A glutamate near the end of a helix marks this site on the bacterial large ribosomal subunit protein uL22. On one side of it lies an alanine-rich helical face, and on the other a short loop leading to a proline and an arginine. The binder is a nanobody.

Target sequence: MSDNITSASATARFVRVSPMKARRVIDLVRGKTVVEALSILKYAPQAASEPVAKVVASAAANAENNFGLDPRTLVISEAYANEGPTMKRFQPRAQGRAFQIRKRSSHITVVVESQKEGAN

Starting nanobody: EVQLLESGGGEVQPGGSLRLSCAASGFTFSDYTMSWYRQAPGKQREWVSTIRYDGGTKYAESVKGRFTISRDNAKNTLYLQMSSLRAEDTAVYYCAAWRIDLETYSISSYWGQGTLVTVKP

In silico complex, binder last:
């Protein structure tokens, strides 16, 4: 690890939630410890909470796998959502008509870092 | 109730060997990553070694080549074989366990109470 900082990341691509909705949830957990973040997300009512929790847990798992870090020492140092493709769907209606619905997607990234040097 | 109970600590002369054990109960041992930490008086807790649920091992540079971590999933026990002990290895040694559950997006973690290792000058 360069400069004694140990970090790991995870990205979920093509998550079926809009970037705006994802960012609202991300803002709740940016800068929190991984443990705090997962606790917040477990009970948060927003639809994006589960996908964000998955990415946080995956980033922590990557830190464990790559560096042997105790996940209790990890802080979310970066978290963001990028716009993914927009999907067009047609929803049936009574009377045989359909209308187009746009379904936005996101690529969600979380970076975790060790709170303390030398944790590996 | 989860318990991690360390044993095997004691006094030893420099160059000696000890084997630490950590008996685990109250959780599915084979799912957990296990670690040893140590804390000398007046110092912060220091990571020593980790053995993953799948058997992968890592060591702090200060103990590489002298300490060996192992686990026996059938007996729910973590081990640390320490050899070529030095005065600077004197510390309370702690067993730690953690698991990241990717199905529920949760972290479970536990610490033991510690066992004292003293290397006489």
């Amino acid at each position: 690890m360069s400069d004694n900082i140990t970090s790991a990341s995870a990205t979920a691509r093509f998550v079926r939630v809009s970037p705006m909705k994802a960012r609202r949830v991300i803002d709740l957990v940016r800068g929190k410890t991984v443990v705090e973040a997962l606790s917040i997300l477990k009970y948060a009512p927003q639809a994006a909470s589960e996908p964000v929790a998955k990415v946080v847990a995956s980033a922590a798992a990557n830190a464990e796998n790559n560096f042997g870090l105790d996940p209790r020492t990890l802080v979310i140092s970066e978290a963001y959502a990028n716009e993914g493709p927009t999907m067009k769907r047609f929803q049936p209606r009574a009377q045989g008509r359909a209308f187009q619905i746009r379904k936005r997607s996101s690529h969600i990234t979380v970076v975790v870092e060790s709170q303390k040097e030398g944790a590996n | 109730e989860v318990q991690l109970l360390e044993s095997g600590g004691g006094e030893v002369q420099p160059g000696g060997s000890l084997r630490l054990s950590c008996a685990a109960s109250g959780f599915t041992f084979s799912d957990y990553t296990m670690s040893w930490y140590r804390q000398a008086p007046g110092k912060q807790r220091e990571w020593v070694s980790t053995i993953r649920y799948d058997g992968g091992t890592k060591y702090a540079e200060s103990v590489k080549g002298r300490f060996t971590i192992s686990r026996d999933n059938a007996k729910n026990t973590l081990y640390l074989q320490m050899s070529s002990l030095r005065a600077e290895d004197t510390a309370v040694y702690y067993c730690a366990a953690w698991r990241i559950d990717l199905e529920t997006y949760s972290i479970s973690s536990y610490w033991g109470q510690g066992t004292l290792v003293t290397v006489k000058p």

Every structure and outcome here is computed, and no binding has been measured.

At the start, nanobody T33 hydrogen-bonds to that glutamate, E64, while CDR2 meets target N65 to F67. CDR3 covers the target helix from E50 to E64 and reaches across to P71 and R72. Each variant is built on the running best, initially this starting design.

## Variant 1: W98→R + Y105→F

The W98→R + Y105→F variant's predicted affinity for the target decreases. In CDR3, W98 lies against target E64 and L69 to P71, while Y105 hydrogen-bonds to target E50. The pair trades a broad ring for a flexible cation and removes a hydroxyl, but with no reliable placement of the binder, the two effects cannot be separated.

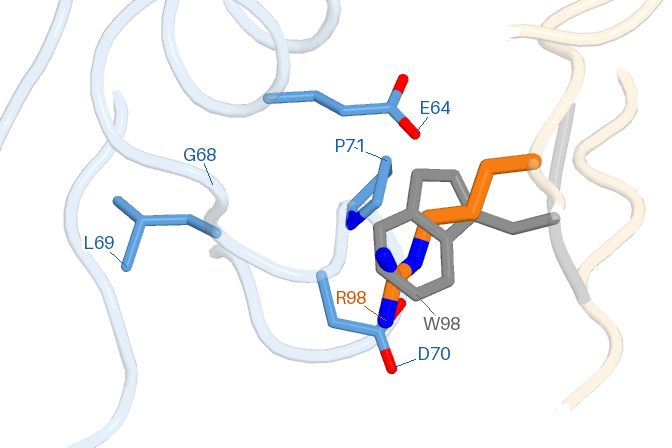
W98→R, with the old side chain gray, the new one orange, and target E64 and G68 to P71 blue. Throughout, dashed lines are the polar contacts of just the one model drawn; some don't hold up in repeat predictions, and the text doesn't count them.

## Variant 2: Y105→G + S109→I

If Y105→G + S109→I is tested, it is predicted to come out far behind the running best. Glycine removes the ring covering target A53, K54 and A57, and isoleucine lacks the hydroxyl that S109, also in CDR3, offers target R72. Either could matter, and the new interface is uncertain.

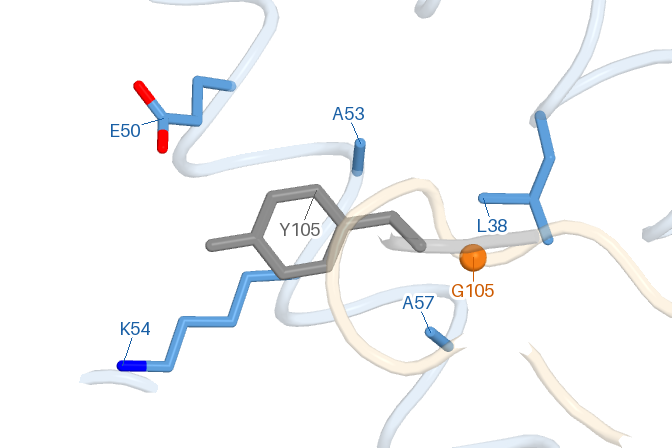
Y105→G laid onto the earlier design's pose, near target E50, A53, K54 and A57.

## Variant 3: R52→T

With R52→T, the modelled affinity of the binder for the target falls. R52 in CDR2 rests against target N65 and hydrogen-bonds to it. Threonine is probably too short to do the same, although its contacts cannot be assigned with confidence.

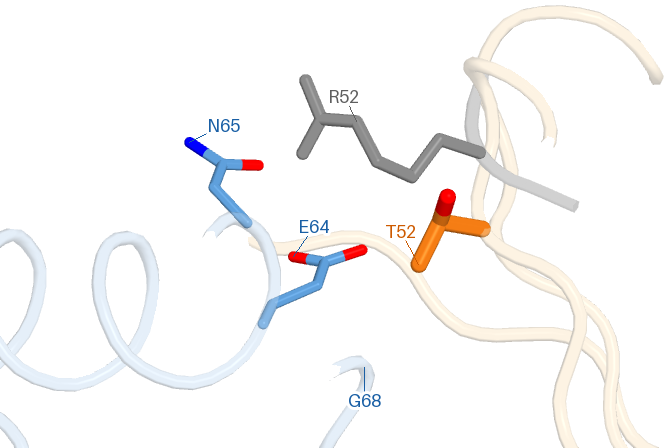
R52→T beside target E64, N65 and G68.

## Variant 4: W98→N

Consider W98→N. Relative to the running best, predicted affinity is neither clearly raised nor lowered. Asparagine keeps the contact with target P71 but gives up E64, L69 and D70. The contacts do not explain why losing so much ring surface costs so little. With no gain, W98 stays.

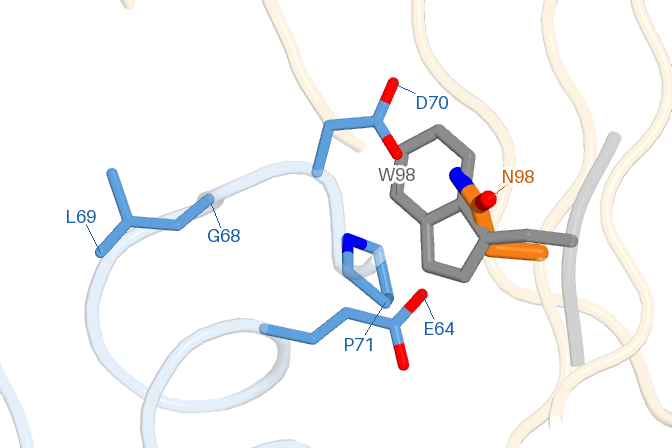
W98→N beside target E64, L69, D70 and P71.

## Variant 5: T33→R

The T33→R variant's computed affinity for the target decreases. T33 in CDR1 hydrogen-bonds to target E64. Arginine could in principle form a salt bridge there, but no dependable complex emerges, suggesting that its length outweighs its complementary charge.

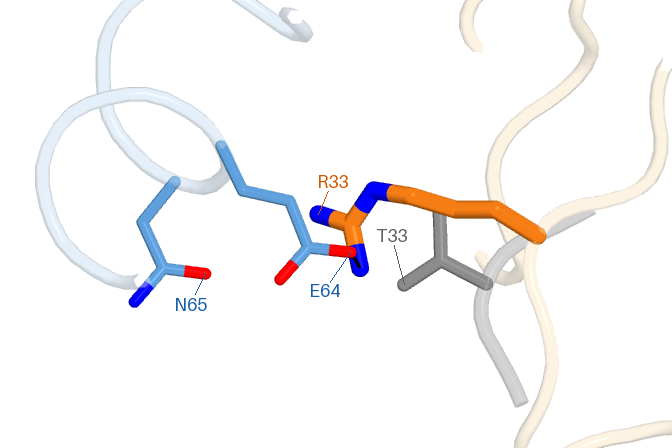
T33→R beside target E64 and N65.

## Variant 6: S109→P

If S109→P is tested, it is expected to finish far behind the running best. S109 touches and hydrogen-bonds to target R72, whereas the proline variant has no clear binding mode. Proline lacks both a hydroxyl and a backbone NH, and its rigid ring may distort the end of CDR3.

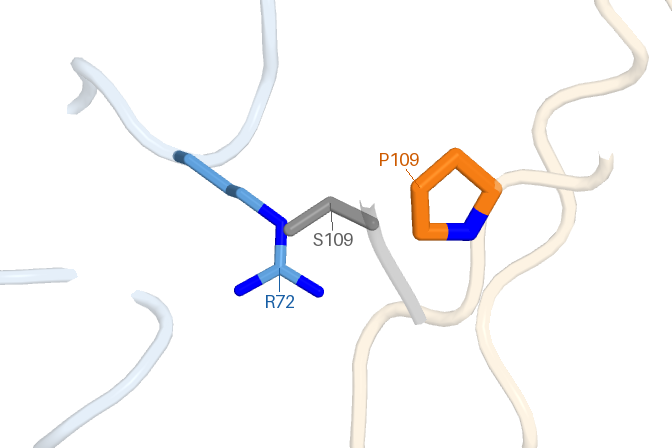
S109→P beside target R72.

## Variant 7: I100→T

With I100→T, the binder's predicted affinity falls. I100 in CDR3 sits on a nonpolar patch formed by target A60, A61 and P71. The new contacts are uncertain, but a smaller, polar side chain would plausibly cover that patch less well and bury an unpaired hydroxyl.

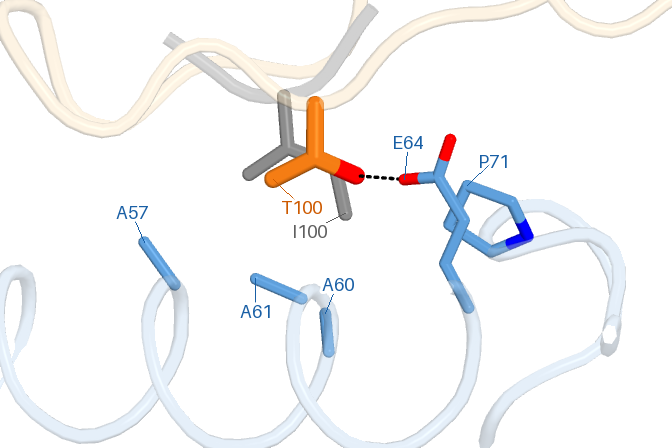
I100→T among target A57, A60, A61, E64 and P71.

## Variant 8: K58→H

Consider K58→H. Relative to the running best, still the starting design, modelled affinity is raised. K58 in CDR2 hydrogen-bonds to the backbone of target N66 and touches F67. Histidine bonds to the backbone of N65 instead and lies along N66, F67 and G68, so a compact ring seems to fit the end of the helix better. H58 is carried forward.

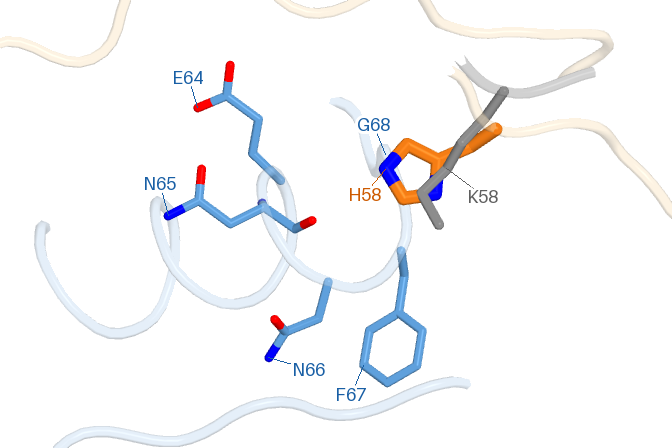
K58→H beside target E64 to G68.

## Variant 9: R52→H + I100→V

The R52→H + I100→V variant's predicted affinity decreases sharply. Both mutations shorten an interface side chain: R52 reaches target N65, and I100 now touches target A60, A61, E64 and P71. Lost reach is a plausible cause, but the binder cannot be placed reliably and neither mutation is tried alone.

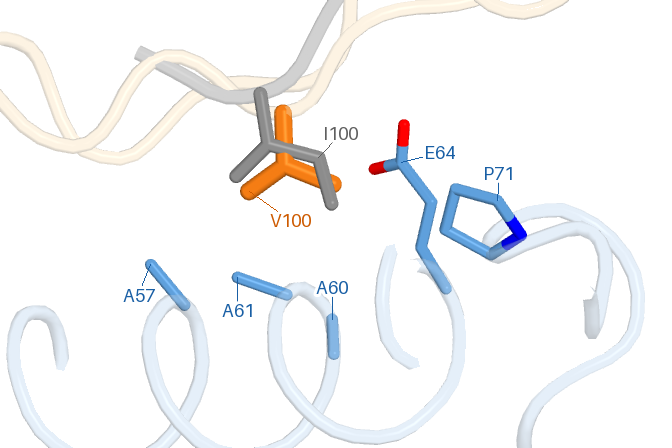
I100→V among target A57, A60, A61, E64 and P71.

## Variant 10: A96→W

If A96→W is tested, the prediction puts it far behind the running best. A96, at the base of CDR3, only grazes target R72. Tryptophan yields no trustworthy complex, perhaps because its bulk crowds R72 or the nanobody's own loop. A light contact need not mean spare room.

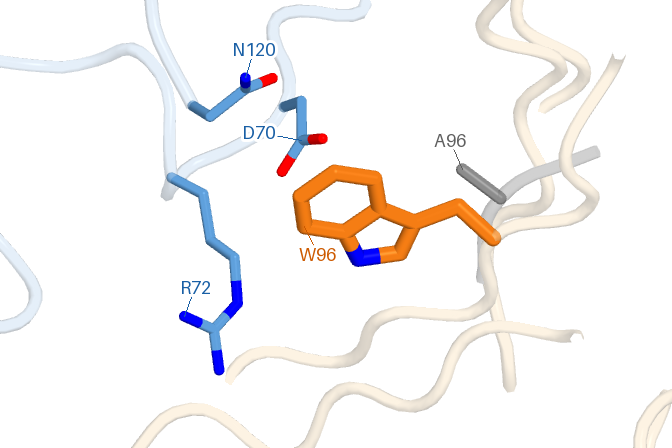
A96→W near target D70, R72 and N120.

## Variant 11: T33→H

With T33→H, computed affinity falls steeply. In the running best, T33 both touches and hydrogen-bonds to target E64. Histidine can also donate a hydrogen bond, yet like arginine it leaves the binding mode unresolved, which points to a size limit here.

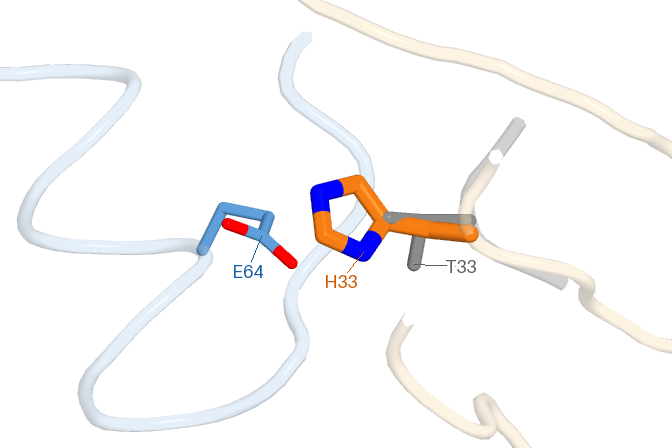
T33→H beside target E64.

## Variant 12: Y105→F

Consider Y105→F alone. Relative to the running best, predicted affinity is lowered. Both rings lie against target E50, A53, K54 and A57, and the tyrosine's hydrogen bond to E50 is already absent in the running best. Elsewhere, framework Q44 loses its contact with target E117, but the local contacts do not explain the drop.

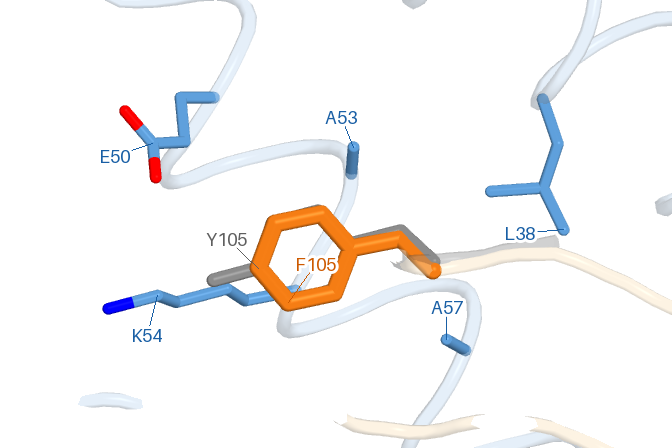
Y105→F beside target L38, E50, A53, K54 and A57.

## Variant 13: H58→Y + S109→P

The H58→Y + S109→P variant's modelled affinity decreases greatly. A larger ring replaces the histidine along target N65 to G68, proline replaces the serine against target R72, and no credible interface results. S109→P is very costly alone in variant 6, so this says little about tyrosine at 58.

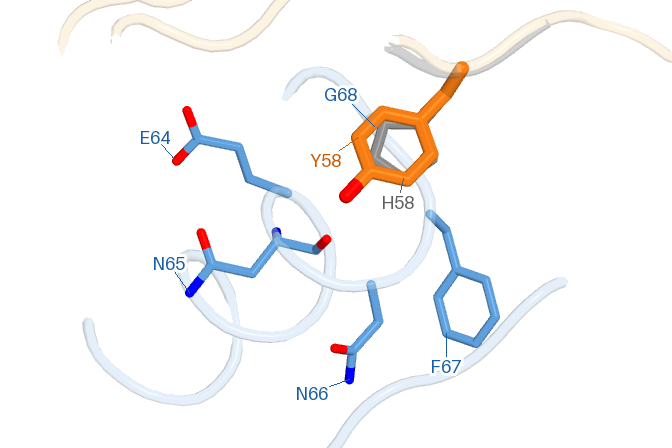
H58→Y laid onto the earlier design's pose, beside target E64 to G68.

## Variant 14: Y105→F + S109→D

If Y105→F + S109→D is tested, it is expected to trail the running best by a wide margin. Aspartate might pair with target R72, which S109 touches, but the complex is too uncertain to show this. The loss exceeds that of Y105→F alone, suggesting that aspartate adds a cost in this pairing.

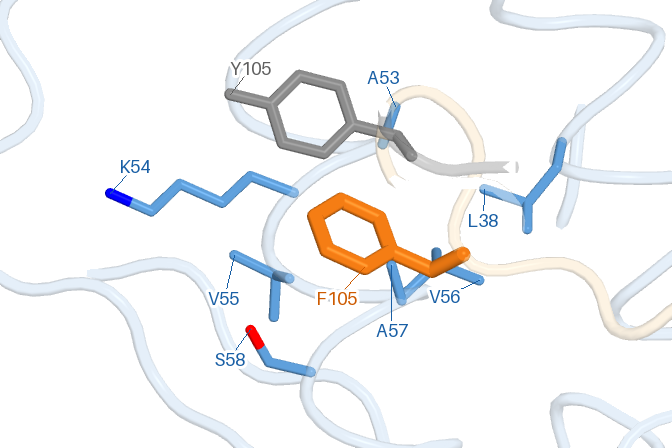
Y105→F laid onto the earlier design's pose, near target L38 and A53 to S58.

## Variant 15: L102→Y + Y105→I

With L102→Y + Y105→I, predicted affinity falls a long way. L102 in CDR3 touches target A57 and A61, next to the stretch of helix under Y105. A bulkier residue at one position and a β-branched one at the other may spoil the fit, though the new contacts are unknown and neither mutation can be singled out.

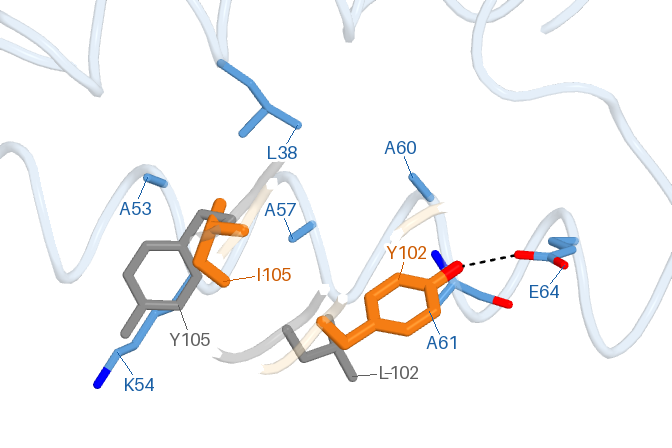
L102→Y + Y105→I along target A53, K54, A57, A60, A61 and E64.

## Variant 16: D31→K + Y105→P

Consider D31→K + Y105→P. Relative to the running best, computed affinity is raised. Proline gives up target E50 but still covers A53, K54 and A57, while nanobody L102 loses target A61. Position 31 in CDR1 makes no consistent target contact before or after.

Added contact therefore does not explain the gain. Proline may hold CDR3 in a suitable shape, or the charge reversal may act at a distance. Neither is isolated, and both mutations are carried forward.

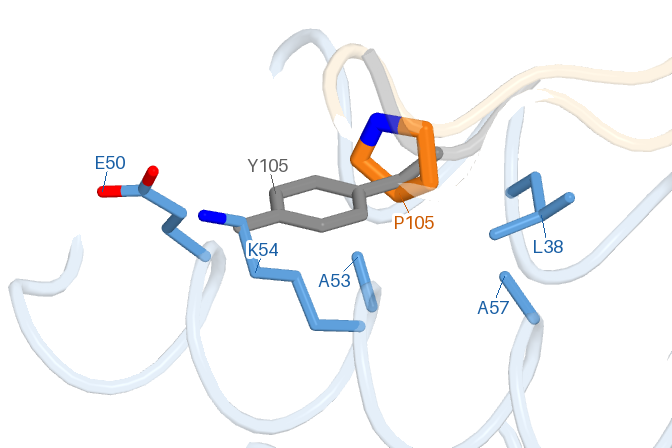
Y105→P beside target L38, E50, A53, K54 and A57.

## Variant 17: S109→L

The S109→L variant's predicted affinity is roughly maintained. Leucine keeps the contact with target R72 and also reaches V35 and P71. The position apparently needs neither a hydroxyl nor a small side chain, but the extra nonpolar contact brings no clear benefit, and S109 stays.

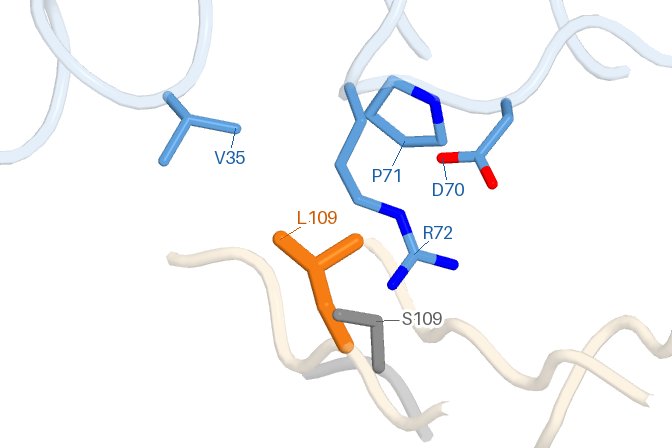
S109→L beside target V35, D70, P71 and R72.

## Variant 18: T33→S

If T33→S is tested, it is predicted to come out far ahead of the running best. Serine keeps the hydrogen bond to target E64 without pressing against it, and CDR2 residues R52 and Y53 now touch that glutamate. R52 also shifts its hydrogen bond from the side chain of target N65 to its backbone. Removing a methyl group seems to let CDR2 close around E64, consistent with the poor showing of larger residues at 33. S33 is kept.

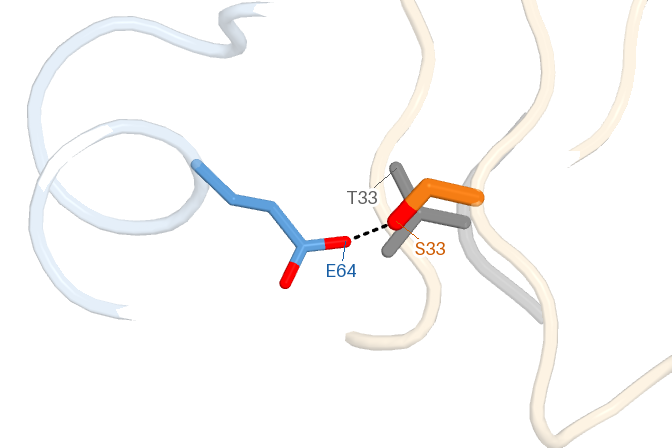
T33→S beside target E64.

## The resulting design

The overall best is variant 18, carrying D31→K + T33→S + K58→H + Y105→P. Its predicted affinity is far above that of the start, and its interface is modelled with confidence.

Final sequence: EVQLLESGGGEVQPGGSLRLSCAASGFTFSKYSMSWYRQAPGKQREWVSTIRYDGGTHYAESVKGRFTISRDNAKNTLYLQMSSLRAEDTAVYYCAAWRIDLETPSISSYWGQGTLVTVKP

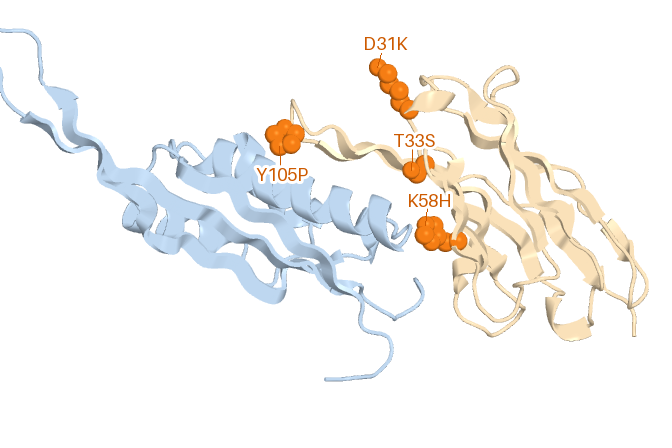
The whole final complex, with the target pale blue, the binder pale orange and the side chains that differ from the start as orange spheres.

## What this target wants

The predictions favor a close fit around target E64. A small hydrogen-bond donor at binder position 33 works best, with serine well ahead of threonine, and arginine and histidine behind both. A long arginine at 52 spans target E64 and N65, and histidine at 58 lies against target F67 and G68. Binder Y37 and T50 add hydrogen bonds to target D70 and the G68 backbone, though neither position is varied. Binder W98 makes broad contact, yet asparagine does about as well in the starting design.

Along the target's alanine-rich face, the predictions favor nonpolar CDR3 side chains: isoleucine at 100, accompanied by L102 and I107, and proline at 105, at least together with lysine at 31. Next to target R72, position 109 accepts serine or leucine.

The changes predicted to hurt on their own are bulk at binder positions 33 and 96, threonine at 52 or 100, phenylalanine at 105 and proline at 109. Placing an opposite charge beside target E64 or R72 brings no predicted gain in the variants tried, so fit appears to be a better guide here than charge pairing.